Fitting a nanobody to a putative quinol monooxygenase

How does a protein grip a surface where oily side chains lie right beside charged ones? It has to cover the nonpolar groups without leaving a charge stripped of water and short of a partner. That was the problem posed by this site on a putative quinol monooxygenase from Alphaproteobacteria. Every structure and outcome here was computed, with binding judged from models of the complex and never measured.

The target sequence was: MVSLMAIIRCKPGSVETVLGALLAVGDYVKAHEAGTLDYVVIRSTDDPSILITQERFADAAAMTAHNDGDGSKAFFSATIGLLGEVTVHVGDVVNAVSAKR

The starting nanobody was: QVQLAETGGGLVQPGGARTLSCAASESIENFAFLGWYRQAPGKPRELVAEINLLLVPKYGDSLKGRFTISRDNAANTVNLQMNNLAPEDTALYYCNAILIEGDDEYDYWGQGTQVTVSS

Numbering runs sequentially along each chain, without an antibody scheme. In the starting model, the binder's CDR1 and CDR2 loops gathered around the target's helical Phe76, and CDR2 also reached nonpolar strand residues. The binder's Lys58 and Glu105 formed salt bridges with the target's Asp68 and Lys73, respectively. Each candidate was compared with the reference, meaning the best design so far.

When N30D, N52Y and L54M were introduced, what we saw was much looser predicted binding. The binder's Asn30 had grazed the target's Ile80, Asn52 had rested against Phe76, and Leu54 had nestled among Ile8, Phe75, Phe76 and Val86. No reliable arrangement of the complex emerged afterward. Reshaping two CDR2 side chains beside the same ring may have spoiled the fit, but no single substitution could be blamed.

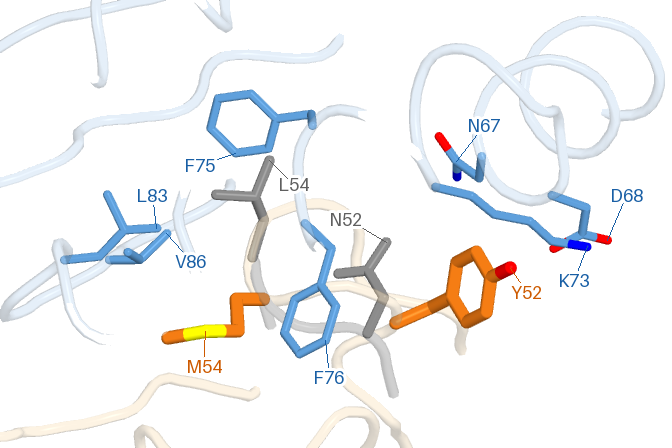
L54M and N52Y near the target's Phe75, Phe76 and Val86, with old side chains gray, new ones orange and target residues blue. In every panel, a dashed line is a polar contact in that particular model; the text goes by what most predictions agree on, which may be fewer bonds.

Applied to the reference, E50D, L54F and E101Y strongly disfavored predicted binding, and the binder could not be placed with confidence. Its Glu50 had sat near the target's Asp68, and aspartate kept that like charge. Glu101 in CDR3 had only brushed the target's Ser77. At binder position 54, a rigid ring may have been a poor match for the space leucine filled.

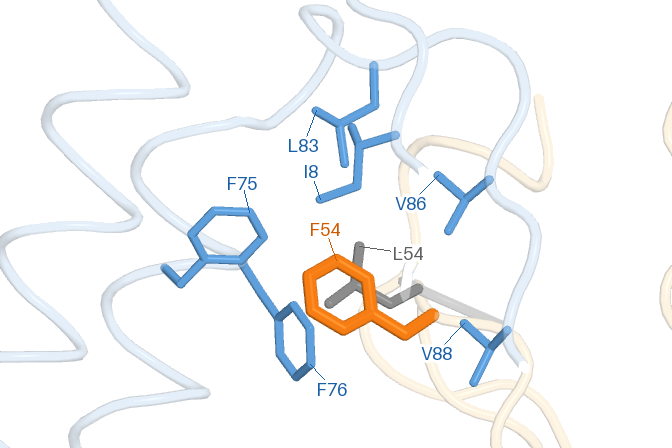
L54F among the target's Ile8, Phe75, Phe76 and Val86.

Versus the reference, the L55F and I100E variant was probably the weaker binder. The binder's Phe55 lay against the target's Val86, as leucine had. Glu100 in CDR3 kept isoleucine's contact with the target's Lys73 and added a backbone hydrogen bond to Ser77, but the opposite charges formed no salt bridge. Meanwhile, the target's Ile80 traded the binder's Leu53 for Asn30. Partly burying an unpaired carboxylate may have cost more than the hydrogen bond returned.

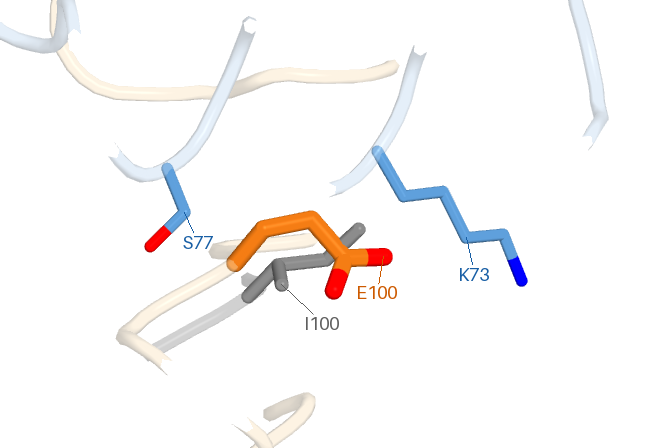
I100E beside the target's Lys73 and Ser77.

We assessed N30I with L34A, and the binder was predicted to outperform the reference. In CDR1, Ile30 settled against the target's loop residue Ile80, which asparagine had hardly reached, while the binder's Leu53 let go of it. Binder position 34 had no lasting target contact either way. Pairing two isoleucines was a plausible source of the gain, although L34A could have acted through the fold. Both substitutions were carried forward.

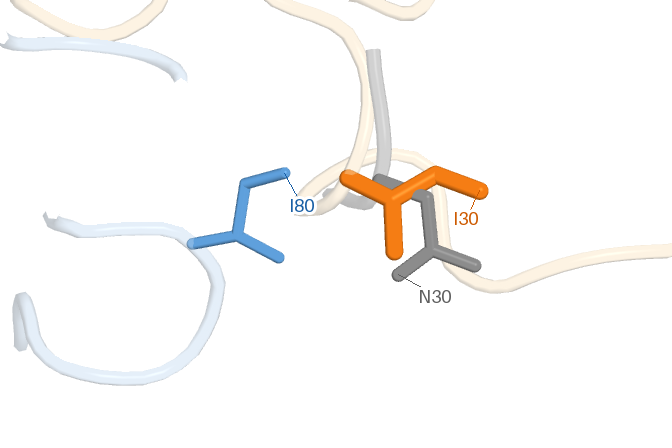
N30I next to the target's Ile80.

With F33V and N52M introduced, predicted binding became far looser, and the model gave no dependable placement. The binder's Phe33 had spanned the target's Lys73 and Phe76, with Asn52 also meeting Phe76. Valine offers much less surface than an aromatic ring, and methionine replaces a compact amide with a longer, nonpolar chain. Either could have disturbed the fit around Phe76.

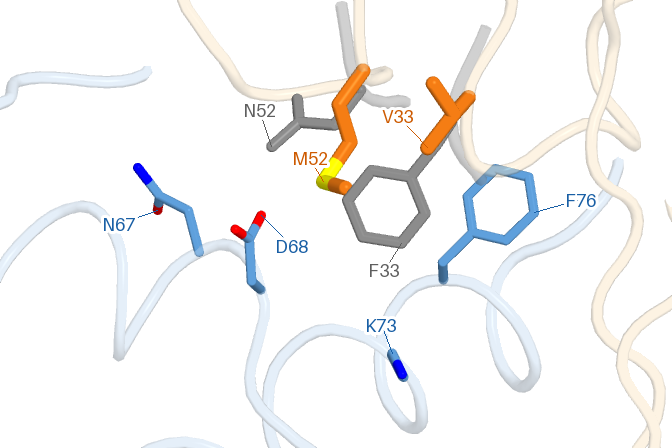
F33V and N52M near the target's Lys73 and Phe76.

Applied to the reference, I30V and L54F weighed heavily against predicted binding, leaving the complex uncertain. The binder's Ile30 had covered the target's Ile80, and Leu54 had fitted against Ile8, Phe75 and Phe76. Valine removed just one carbon, so suspicion fell more on phenylalanine, which had now fared badly with different companions.

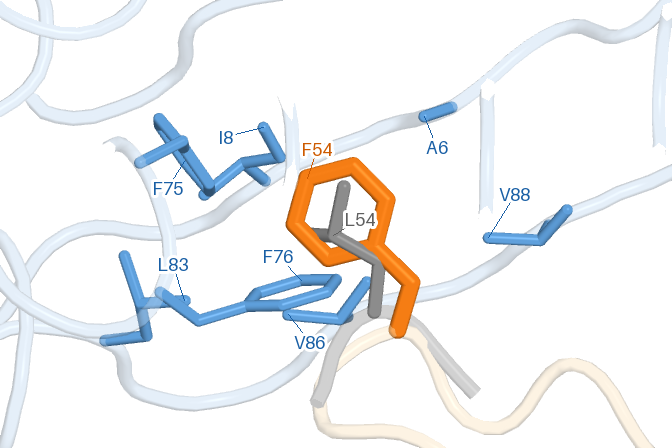
L54F with the target's Ala6, Ile8, Phe75 and Phe76.

Against the reference, the A32F and E105Q variant was probably a much weaker binder. The binder's small Ala32 had sat directly against the target's Phe76, where a second ring might not fit. Glutamine at binder position 105 removed the charge that had paired with the target's Lys73. No trustworthy complex was found, and the two possible costs could not be separated.

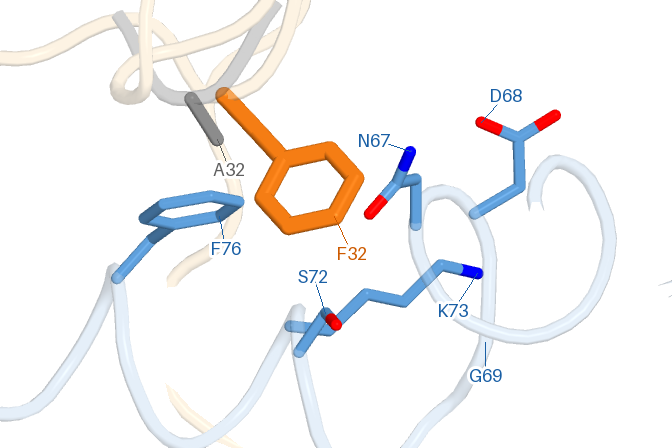
A32F near the target's Ser72, Lys73 and Phe76.

Assessed together, I28V, E101T and D104V gave a binder expected to outperform the reference. Binder positions 28 and 104 stayed out of steady contact, and Thr101 skimmed the target's Ser77 just as glutamate had. The contacts therefore did not explain the gain, though shedding two negative charges may have suited CDR3. This candidate became the reference.

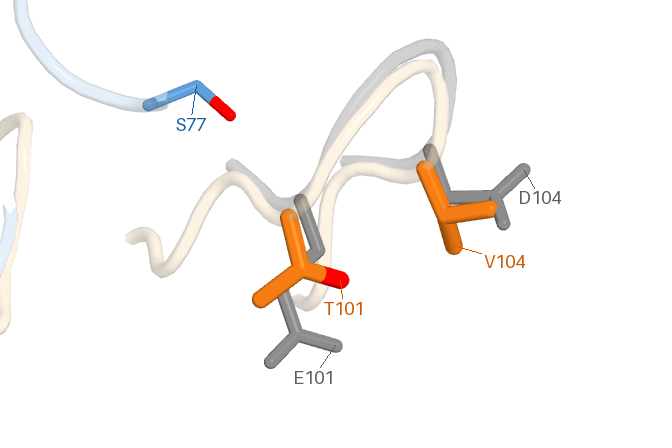
E101T and D104V, shown with the target's Ser77.

When P57K and T101I were introduced, we saw tighter predicted binding. Neither proline nor lysine at binder position 57 held on to the target, and Ile101 still only grazed the target's Ser77. The binder's Val56 even lost touch with the target's Val88. Removing proline might have relaxed CDR2, but the contacts offered no explanation. Both substitutions were kept.

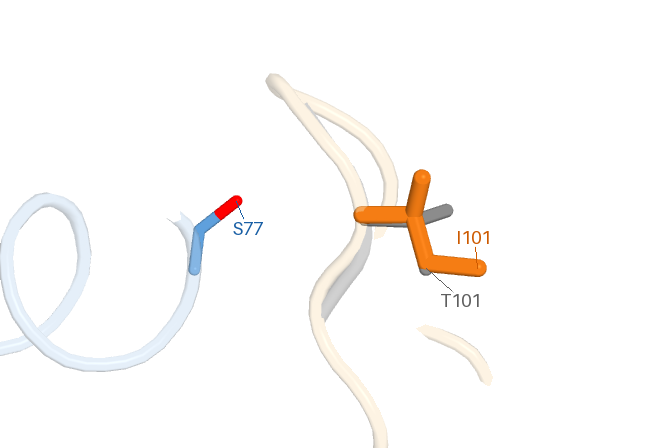
T101I near the target's Ser77.

Applied to that reference, L54N and I100F sharply disfavored predicted binding, with no convincing placement of the binder. Asparagine put a polar amide where the binder's Leu54 had met nonpolar side chains, likely giving up water for little return. Phenylalanine added bulk where the binder's Ile100 had by now been lying against the target's Lys73 and Ser77, with a backbone hydrogen bond to the serine.

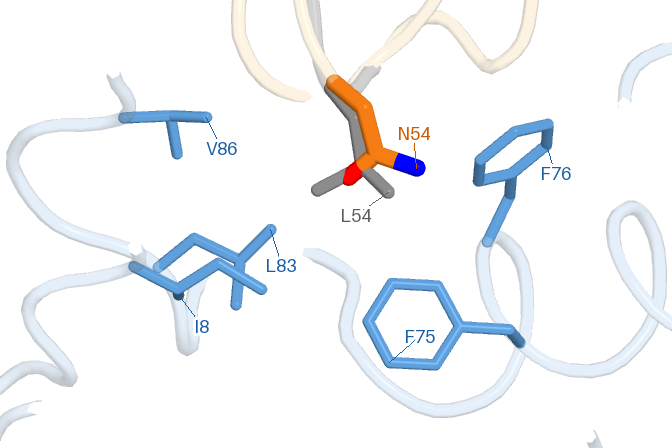
L54N, laid onto the earlier design's pose, among the target's Ile8, Phe75, Phe76 and Val86.

Versus the reference, the I30M and L55D variant was likely the weaker binder. The binder's Met30 preserved the contact with the target's Ile80, but Asp55 scarcely met Val86, which leucine had covered. A short, charged side chain is a poor partner for valine, and that probably contributed. The binder's Glu29 gained a salt bridge to the target's Lys11 and Val56 regained Val88, evidently without making up the loss.

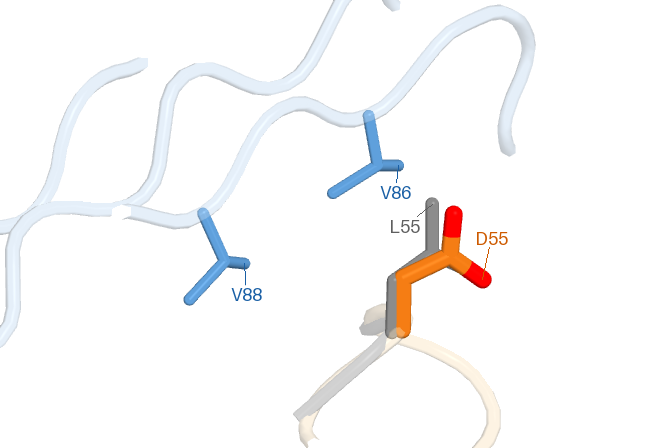
L55D beside the target's Val86 and Val88.

We assessed N52L with L54Y, and the binder fell far short of the reference in the prediction, its position unresolved. Leucine removed the hydrogen-bonding groups of the binder's Asn52 beside the target's Phe76. Tyrosine brought a ring and a hydroxyl into the nonpolar space that had held the binder's Leu54. Extra nonpolar surface apparently could not stand in for a matching shape.

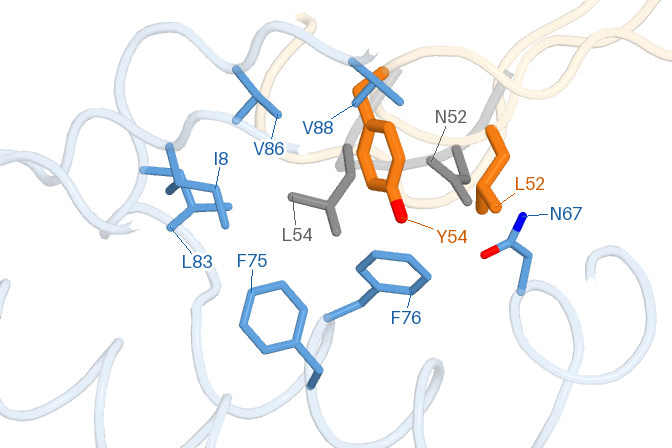
L54Y and N52L near the target's Ile8, Phe75, Phe76 and Val86.

Introducing V56P and I101V loosened predicted binding greatly, and no credible complex remained. The binder's Val56 had leaned on the target's strand residue Leu4, whereas Ile101 had been marginal at Ser77. Proline restricts the backbone and lacks an amide hydrogen, so a distorted CDR2 seemed the likelier cause.

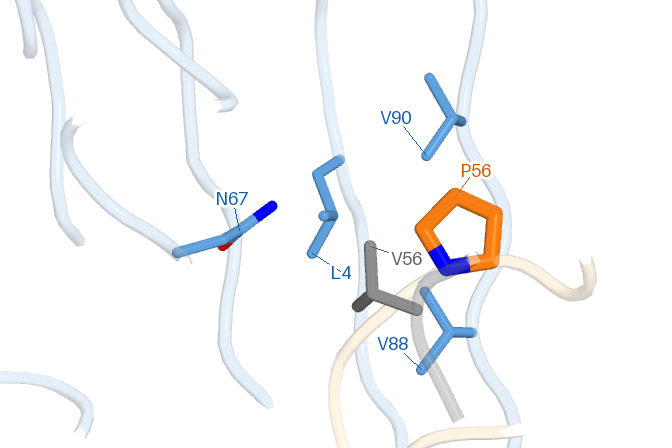
V56P near the target's Leu4 and Val88.

Applied to the reference, A32R, N52Y and I100Q strongly disfavored predicted binding. The binder's Ala32 and Asn52 had both bordered the target's Phe76, and their much larger replacements may have crowded it. Glutamine also made binder position 100 polar where isoleucine had rested on the target's Lys73 and Ser77. The model was too uncertain to show new contacts.

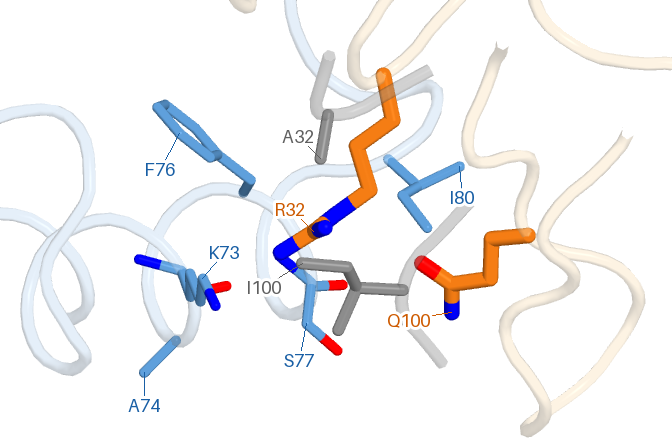
I100Q and A32R, laid onto the earlier design's pose, near the target's Lys73, Phe76 and Ser77.

Compared with the reference, the L54Q and I100M variant was probably far weaker at binding, and it could not be positioned reliably. Glutamine brought an amide to the nonpolar seat of the binder's Leu54. Methionine kept binder position 100 oily but lost isoleucine's branched shape against the target's Lys73 and Ser77. Either mismatch could have mattered.

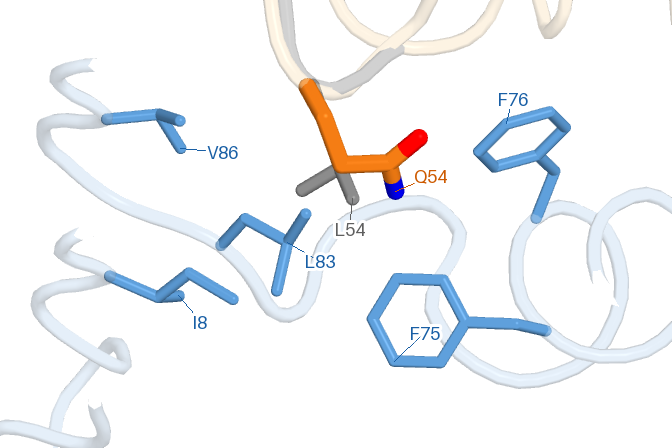
L54Q, laid onto the earlier design's pose, among the target's Ile8, Phe75, Phe76 and Val86.

Assessed with L54Q, L55N and I101A, the binder was predicted to underperform the reference by a wide margin, again without a dependable complex. Both binder leucines that had met the target's Val86 became amides, while alanine trimmed a side chain that had hardly reached Ser77. Making this stretch of CDR2 polar was the more plausible cause.

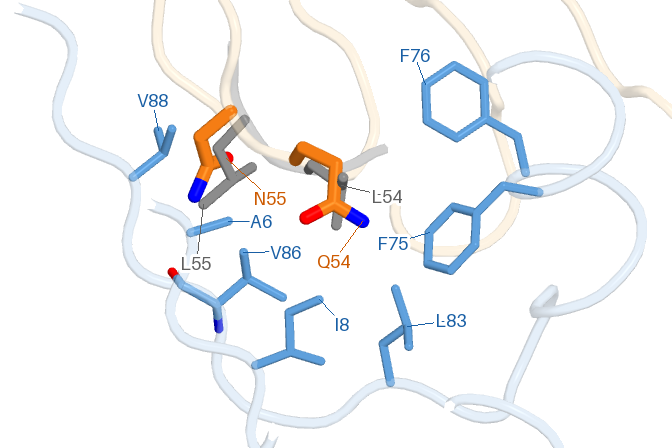
L54Q and L55N, laid onto the earlier design's pose, near the target's Ile8, Phe76, Val86 and Val88.

The best design overall was thus the reference reached with P57K and T101I. Relative to the start it carried I28V, N30I, L34A, P57K, E101I and D104V, and it had much better predicted binding and a confidently modelled interface.

Its sequence was: QVQLAETGGGLVQPGGARTLSCAASESVEIFAFAGWYRQAPGKPRELVAEINLLLVKKYGDSLKGRFTISRDNAANTVNLQMNNLAPEDTALYYCNAILIIGDVEYDYWGQGTQVTVSS

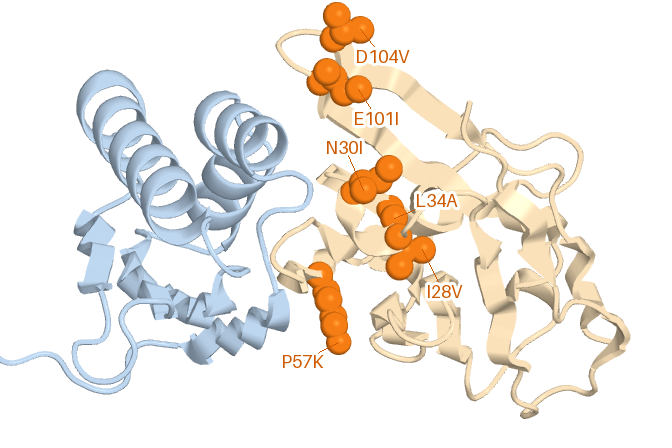
The whole final complex, with the target pale blue, the binder pale orange and side chains that differ from the start as orange spheres.

So what did this target want? The predictions favored a closely fitted nonpolar core, with binder Leu54 among the target's Ile8, Phe75, Phe76 and Val86, and a small Ala32, aromatic Phe33, compact Asn52 and aliphatic Leu53 around Phe76. Further out, they favored binder Ile30 on the target's Ile80, Leu55 on Val86, Val56 on Leu4, and Ile100 along Lys73 and Ser77. The best model also kept backbone hydrogen bonds from binder residues 100 and 102 to Ser77, and the salt bridges from binder Lys58 and Glu105 to Asp68 and Lys73.

Because substitutions always came in groups, each preference remained an inference. The predictions argued against replacing the binder's Leu54, even with another nonpolar residue, and against added bulk at 32 or 52, polar groups at 55 or 100, and proline at 56. They favored leaving the core intact and making changes around its edge.